A nanobody against a clostridial ACT domain-containing protein

A phenylalanine at the edge of a strand, next to a polar loop, is the landmark of this site on an ACT domain-containing protein from Clostridia. The binder is a nanobody of 113 residues. All structures and outcomes here are computed predictions, and none has been confirmed by experiment.

The target sequence: MAIKQLTVFIQNKKGSVASVTEILSKNNVNLRALSIAETQDFGILRIVVNDNQTAEKVLTENGYLIKNIDIVGVKIGDEPGQLTSALNVLDYAGINVEYLYAFMARTEKHAYVVLRVEENEEAECVLTNAGFKLITQADVDKL

The starting nanobody: DVQLVESGGGLVQPGGSLRLSCAASESIENVIYIAWYRQGPGEQRELVAVIESNGDSAYADSVKGRFTISRDNAKNMVYLLMSNLRPEDTAVYYCNRGGRGPWGQGTQVTVSS

Folding the sequences together gives this model.
Amino acid sequence: MAIKQLTVFIQNKKGSVASVTEILSKNNVNLRALSIAETQDFGILRIVVNDNQTAEKVLTENGYLIKNIDIVGVKIGDEPGQLTSALNVLDYAGINVEYLYAFMARTEKHAYVVLRVEENEEAECVLTNAGFKLITQADVDKL
Amino acid sequence: DVQLVESGGGLVQPGGSLRLSCAASESIENVIYIAWYRQGPGEQRELVAVIESNGDSAYADSVKGRFTISRDNAKNMVYLLMSNLRPEDTAVYYCNRGGRGPWGQGTQVTVSS
């Protein structure tokens, strides 16, 4: 149900985003989504990839400190207010969204978003009951 | 800028435990992450553990299962609980924001064989 996010802790120039993407590219891992939470000199890179196992291995081998977590993926329609509707549904249910980011790829009619919440199953249930379609790791791997 | 001061180091036997403390001069509630680093004699400083503002943590492979990082936002403190200590854990330990300066004086941990 949930999909995998790798959290990469970036420090100094050694941990730059370009270096991470280069390592992934050289190991045939495709980035599906990414987000940076940063200050001037350091930050947190959050990524969703098509081959989580390989990504975790090669980044660790290259000296990065990383964490693997489960996050919720949801398909958002292209009409105005669709993301707002999904967020309002979660808010009404008392579910806090810590952060979210979008997939790099989208269809003409849809975008894909990932959400960090405390209880994944609760958020998934609320979103599906409201008519939103979730994405799986198998979807991420093929898309 | 948040000032970070390390304490709690000491001499311990192999297999022992220590808890290091990192006291912040200001609120750490919204600091993206705080990390513990260590530097052995003649070695470069290495990242040991991180804790995000939301409490999520990550560890270097060399310390996984033995070290636990935690934070207490009300006290502006970050802790590193070190268990099952080994001689190779001997180092000066520092807490810092993403490896940017300035660095504190650190706290010495010595694990005698």

Numbering runs sequentially along each chain, not by an antibody scheme. The landmark is the target's Phe42, which lies with Phe9 and Ile44 on strands facing the nanobody's binding loops, CDR1, CDR2 and CDR3. Each trial makes one or two swaps in the template, meaning the best nanobody so far, and is compared with it.

Q: CDR2's Ser57 makes a backbone hydrogen bond to the target's Lys67, and CDR3's Gly99 grazes the target's Asn12. Do alanine in place of Ser57 and serine in place of Gly99 improve predicted binding, or are they a liability?

A: They're a liability, and both are dropped. Ser99 reaches the target's Phe42, but the bond to Lys67 goes, as does some packing on the target's Gln11 and Leu65. Alanine has the same backbone atoms as serine, so the lost bond suggests that the nanobody shifts.

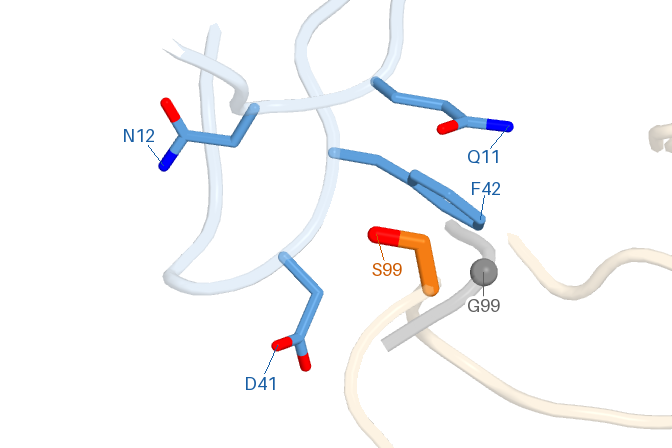
Serine in place of Gly99 near the target's Gln11, Asn12 and Phe42, with the old side chain gray, the new one orange and target residues blue. In every panel, a dashed line is a polar contact in that particular model; the description keeps to bonds found in a majority of the models.

Q: CDR2's Glu52 rests on the target's Phe9 and Ile44 and forms a salt bridge with its Arg46, while Gly99 has only its slight contact. True or false: isoleucine in place of Glu52 with glutamate in place of Gly99 changes predicted binding very little.

A: False; it improves, and both swaps enter the template. Ile52 gives up the salt bridge but keeps both hydrophobic neighbours, and Glu99 hydrogen-bonds to the target's Gln11. Either could be responsible: one removes a charge from an oily patch, and the other gives an amide a partner.

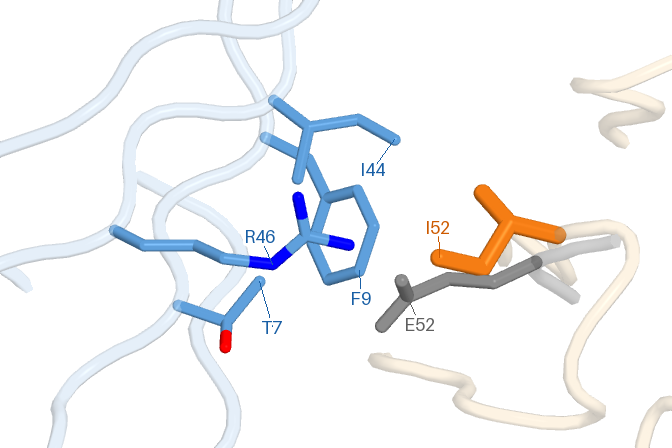
Isoleucine in place of Glu52, with the target's Phe9, Ile44 and Arg46.

Q: Ile32 in CDR1 now only brushes the target's Thr39 and Ile44. Does leucine in place of Ile32 do anything to predicted binding at all?

A: Yes, it weakens it greatly, so isoleucine stays. Leu32 sits closer against both residues, and the nanobody's Arg100 gains a salt bridge to the target's Asp41. These contacts don't explain the loss; perhaps the loop's shape depends on isoleucine branching close to the backbone.

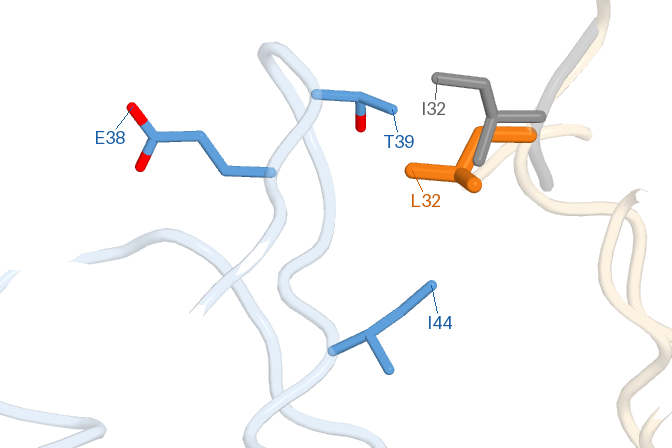
Leucine in place of Ile32, with the target's Glu38, Thr39 and Ile44.

Q: CDR1's Tyr33 leans on the target's Phe42, and CDR3's Arg97 skims its Asp41. Are phenylalanine in place of Tyr33 and phenylalanine in place of Arg97 a help or a liability?

A: A predicted liability, and neither is kept. Phe33 touches the target's Phe9 as well as Phe42, while Phe97 stays marginal. Losing a positive charge near Asp41 may hurt, as may losing the tyrosine hydroxyl, but the effects can't be separated.

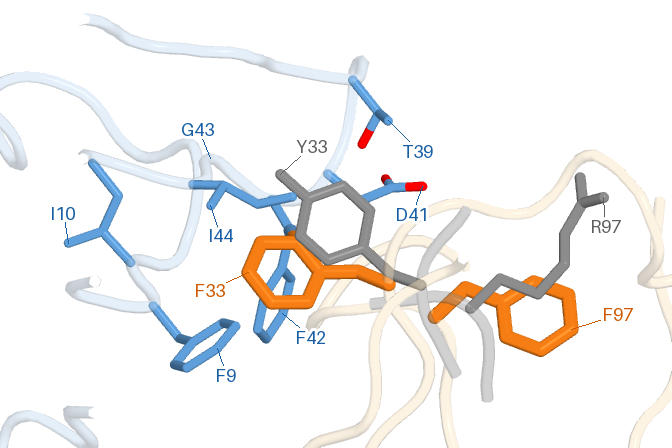
Phenylalanine in place of both Tyr33 and Arg97, with the target's Phe9, Asp41 and Phe42.

Q: The template's Ile52 lies against the target's Phe9 and Ile44. True or false: serine in place of Ile52 makes little difference to predicted binding.

A: False; it deteriorates, and the template stands. Ser52 touches only Phe9. The nanobody's Tyr33 gains contact with Phe9 and the backbone of the target's Ile10, while Glu99 loses its hydrogen bond to Gln11. In this setting, the smaller side chain seems to let the interface settle less favorably.

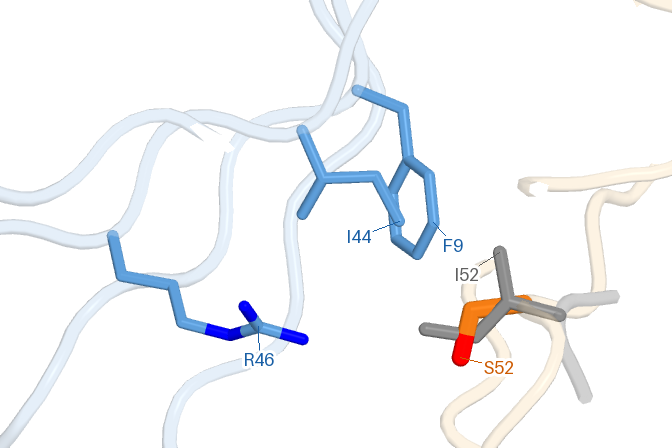
Serine in place of Ile52, with the target's Phe9, Ile44 and Arg46.

Q: CDR2's Asn54 hydrogen-bonds to the target's Glu98, and Ile32 lightly touches its Thr39 and Ile44. Does leucine in place of Ile32, together with phenylalanine in place of Asn54, affect predicted binding?

A: Yes, it weakens it sharply, and both are discarded. Phe54 rests on Glu98 but cannot hydrogen-bond to it, and Leu32 again moves in on Thr39 and Ile44. Since Leu32 alone causes a large loss, this says little about the phenylalanine.

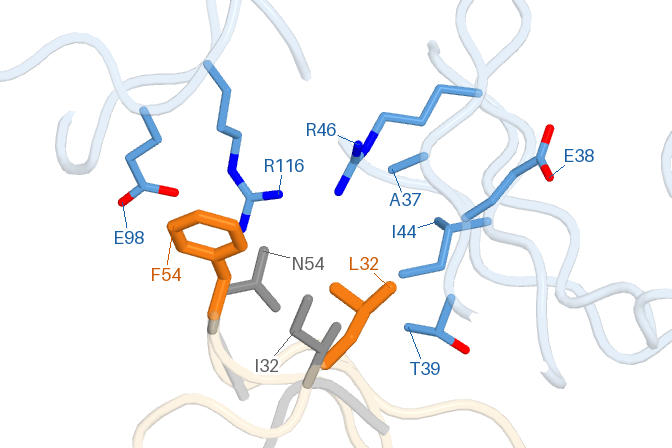
Leucine in place of Ile32 and phenylalanine in place of Asn54, with the target's Thr39, Ile44 and Glu98.

Q: The ring of Tyr33 sits against the target's Phe42. Does alanine in place of Tyr33 improve predicted binding, or is it a liability?

A: It improves it, and Ala33 joins the template. The methyl group still reaches Phe42, and now the nanobody's Ala35 does too. Removing the bulky ring probably makes room for Phe42 to nestle against two small, nonpolar side chains.

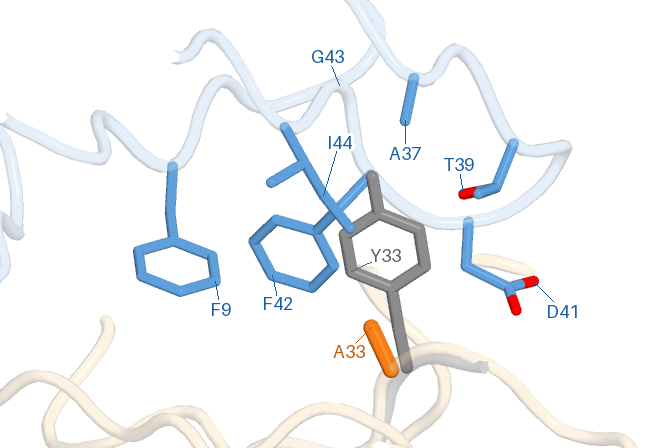
Alanine in place of Tyr33, with the target's Phe9, Phe42 and Ile44.

Q: Ala33 contacts the target's Phe42, and CDR3's Arg100 now has a salt bridge with its Asp41. True or false: serine in place of Ala33 with glycine in place of Arg100 leaves predicted binding much the same.

A: False; it gets worse, so neither is adopted. Ser33 only grazes Phe42 and its neighbours, and Gly100 cannot make the salt bridge. A hydroxyl may suit the aromatic ring less well than a plain methyl, though the missing arginine could also account for the result.

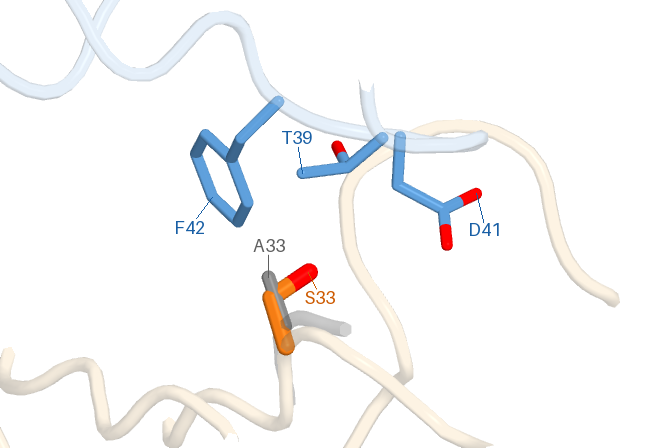
Serine in place of Ala33, with the target's Thr39, Asp41 and Phe42.

Q: Ile32 currently rests on the target's Thr39, and CDR3's Gly98 just reaches its Asp41 and Phe42. Do tyrosine in place of Ile32 and tyrosine in place of Gly98 do anything to predicted binding?

A: Yes, they weaken it severely, and the template is unchanged. The nanobody can no longer be placed reliably on the target, so no new contacts can be read. Two large rings may crowd the area around Phe42, or CDR3 may need glycine's flexibility.

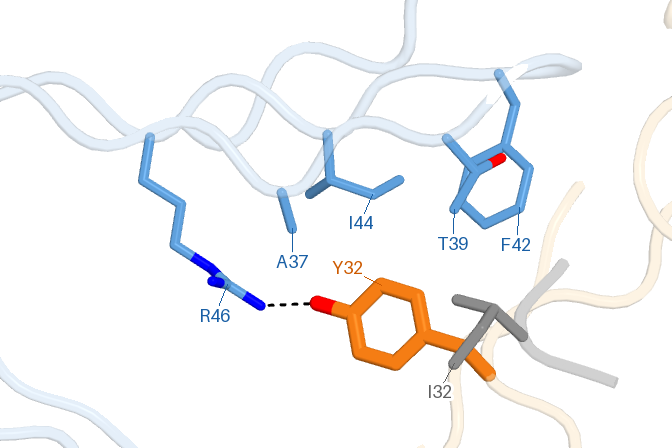
Tyrosine in place of Ile32, with the target's Thr39, Phe42 and Ile44.

Q: Arg97 lies at the fringe of the target's Asp41 and Phe42, and Glu99 sits against its Gln11. Do threonine in place of Arg97 and isoleucine in place of Glu99 help or hinder predicted binding?

A: They hinder it and are set aside. Both new residues keep the old contacts, which therefore don't explain the decline. One possibility is that the target's polar, partly charged loops favor the two charges that were removed.

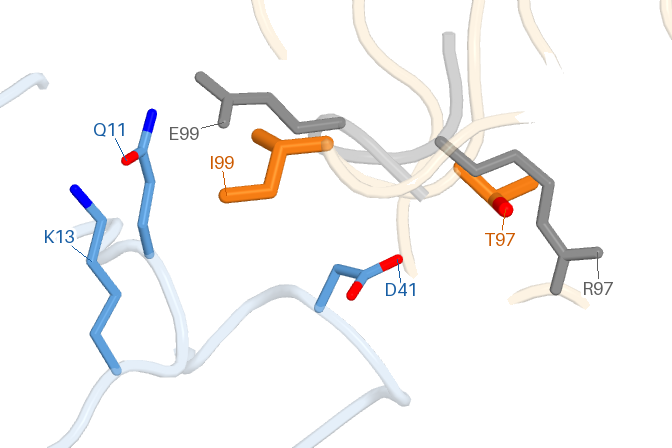
Threonine in place of Arg97 and isoleucine in place of Glu99, with the target's Gln11, Lys13 and Asp41.

Q: Asn54 still has its hydrogen bond to the target's Glu98. True or false: glutamine in place of Asn54 hardly alters predicted binding.

A: False; it deteriorates, and asparagine remains. Gln54 loses the bond and only skims the target's Arg46, Glu98 and Tyr99. The extra methylene probably moves the amide out of position without supplying useful packing in return.

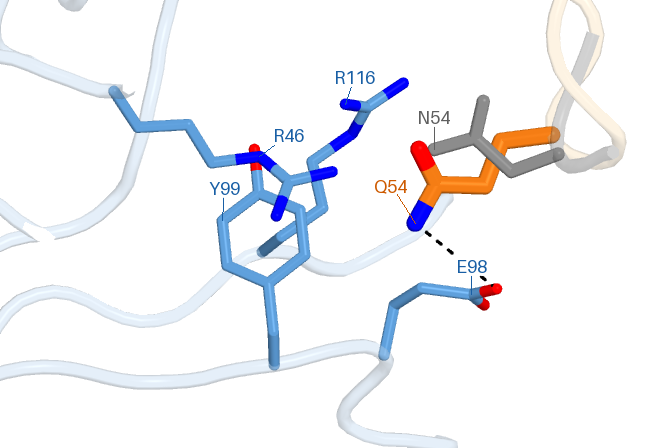
Glutamine in place of Asn54, with the target's Arg46, Glu98 and Tyr99.

Q: CDR1's Val31 has no lasting contact with the target, and Ser57 now only brushes the target's Lys67. Do leucine in place of Val31 and asparagine in place of Ser57 change predicted binding at all?

A: Not really; the pair is neutral and isn't carried forward. Leu31 stays clear of the target, while Asn57 hydrogen-bonds to Lys67. A bond to a flexible lysine may be worth little when water can serve both partners equally well.

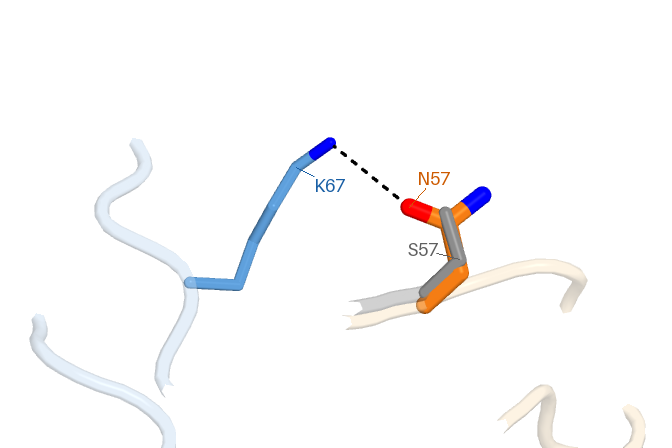
Asparagine in place of Ser57, with the target's Lys67.

Q: CDR1's Asn30 makes no consistent target contact, while Asn54 bonds to the target's Glu98. Do glycine in place of Asn30 and leucine in place of Asn54 improve predicted binding, or are they a liability?

A: They're a liability, and the template keeps both asparagines. Leu54 trades the hydrogen bond for packing on the target's Glu98 and Tyr99, and the nanobody's Asp61 leaves the target's Thr60. The trade may not pay here, or Gly30, which touches nothing on the target, may loosen CDR1.

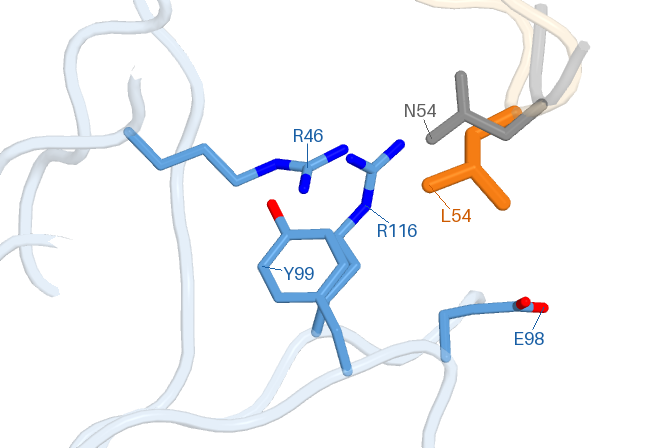
Leucine in place of Asn54, with the target's Glu98, Tyr99 and Arg116.

Q: CDR2's Asp56 forms a salt bridge with the target's Arg116, and Glu99 rests on its Gln11. True or false: proline in place of Asp56 with isoleucine in place of Glu99 has little effect on predicted binding.

A: False; it deteriorates badly, and both are rejected. No dependable arrangement of the complex emerges. Ile99 appeared earlier without that effect, so suspicion falls on proline, which removes the charge facing Arg116 and constrains the backbone.

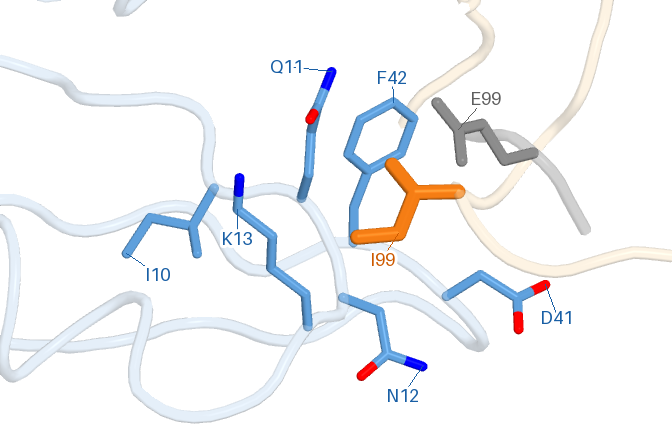
Isoleucine in place of Glu99, with the target's Gln11, Asn12 and Lys13.

Q: Ile52 covers the target's Phe9 and Ile44, and Asn54 bonds to its Glu98. Does serine in place of Ile52, combined with leucine in place of Asn54, do anything to predicted binding?

A: Yes, it strengthens it, and both enter the template. Ser52 touches just Phe9, while Leu54 spreads across the target's Glu98, Tyr99 and Arg116. The nanobody's Ile32 regains Ile44, its Val50 meets the target's Leu65, and its framework Tyr37 hydrogen-bonds to Gln11.

Each swap appeared earlier in a losing trial, so context evidently matters. A small residue at 52 may let leucine settle further in. Also, Ser52 was first tried beside Tyr33, and Leu54 alongside Gly30, and neither is present now.

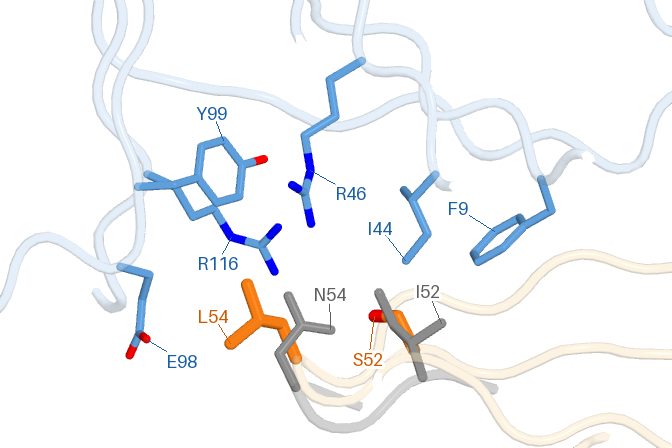
Serine in place of Ile52 and leucine in place of Asn54, with the target's Phe9, Glu98, Tyr99 and Arg116.

Q: CDR2's Tyr59 grazes the target's Leu65, and Arg100 now hydrogen-bonds to its Gln40. Are tryptophan in place of Tyr59 and phenylalanine in place of Arg100 a gain or a liability for predicted binding?

A: A liability, so neither stays. Trp59 gets no firmer hold on Leu65, Phe100 only skims the target's Asn12, Gln40 and Asp41, and Tyr37 loses its bond to Gln11. A ring with no hydrogen-bond donors is probably a poor match for these polar loops, though the tryptophan may contribute.

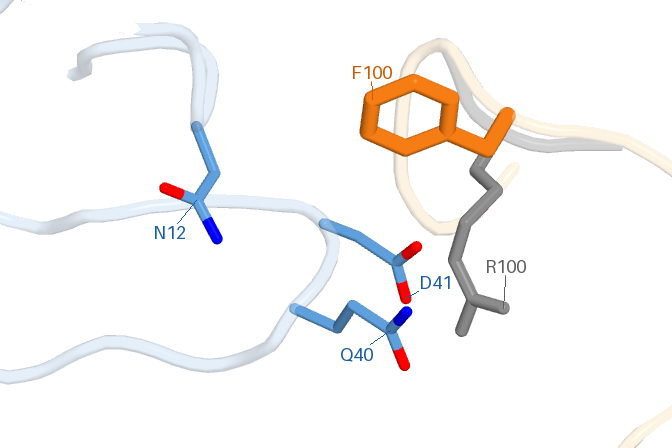
Phenylalanine in place of Arg100, with the target's Asn12, Gln40 and Asp41.

Q: Ala33 lies against the target's Phe42, and Arg100 holds its Gln40. True or false: glycine in place of Ala33 with lysine in place of Arg100 changes predicted binding very little.

A: False; it worsens, and both are left out. Gly33 has only a faint contact with Phe42, and Lys100, although still positive, makes no hydrogen bond to Gln40. The loss could come from the missing methyl, from arginine's broader hydrogen-bonding group, or from both.

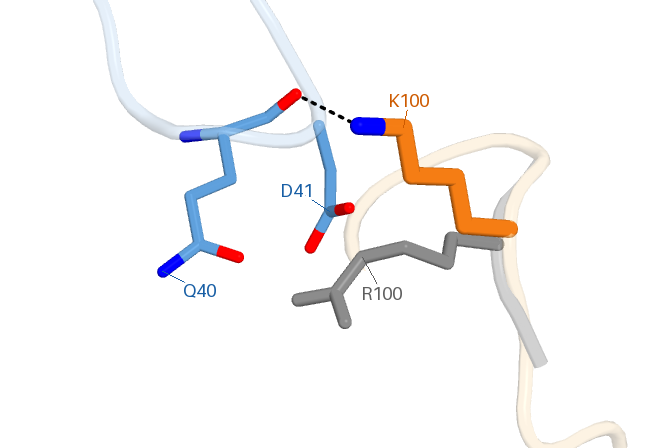
Lysine in place of Arg100, with the target's Gln40 and Asp41.

The best design overall carries alanine in place of Tyr33, serine in place of Glu52, leucine in place of Asn54 and glutamate in place of Gly99. It is predicted to bind far better than the starting nanobody, and its interface is modelled with confidence.

Its sequence: DVQLVESGGGLVQPGGSLRLSCAASESIENVIAIAWYRQGPGEQRELVAVISSLGDSAYADSVKGRFTISRDNAKNMVYLLMSNLRPEDTAVYYCNRGERGPWGQGTQVTVSS

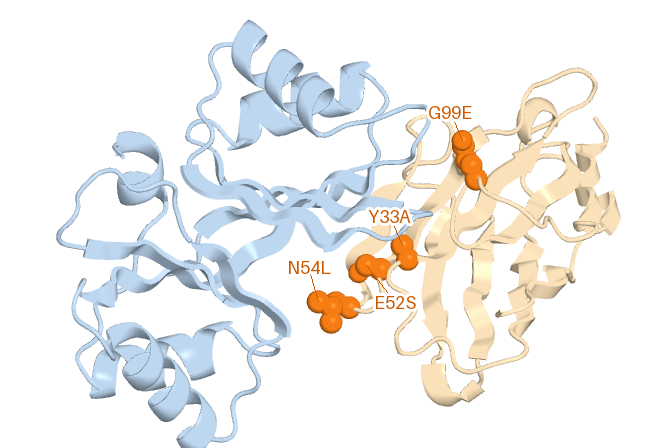
The final complex, with the target pale blue, the nanobody pale orange and the side chains that differ from the start shown as orange spheres.

What the predictions favor is a close, uncrowded fit at the centre. The target's Phe42 is met by the nanobody's Ala33, Ala35 and Val50, with alanine preferred to tyrosine at 33. The target's Phe9 and Leu65 rest against Val50 and Ala58, while Ile32 covers the target's Thr39 and Ile44. Serine at 52 and leucine at 54 are favored together, with the leucine lying across the target's Glu98, Tyr99 and Arg116.

Around that centre, the predictions favor polar partners from the nanobody: Asp56 for the target's Arg116, Tyr37 and Glu99 for its Gln11, and Arg100 for its Gln40. The clearest things to avoid are leucine at 32 and glutamine at 54, each unfavorable alone. Paired swaps also cast doubt on tyrosines at 32 and 98, proline at 56, serine or glycine at 33, and replacing Arg97, Glu99 or Arg100.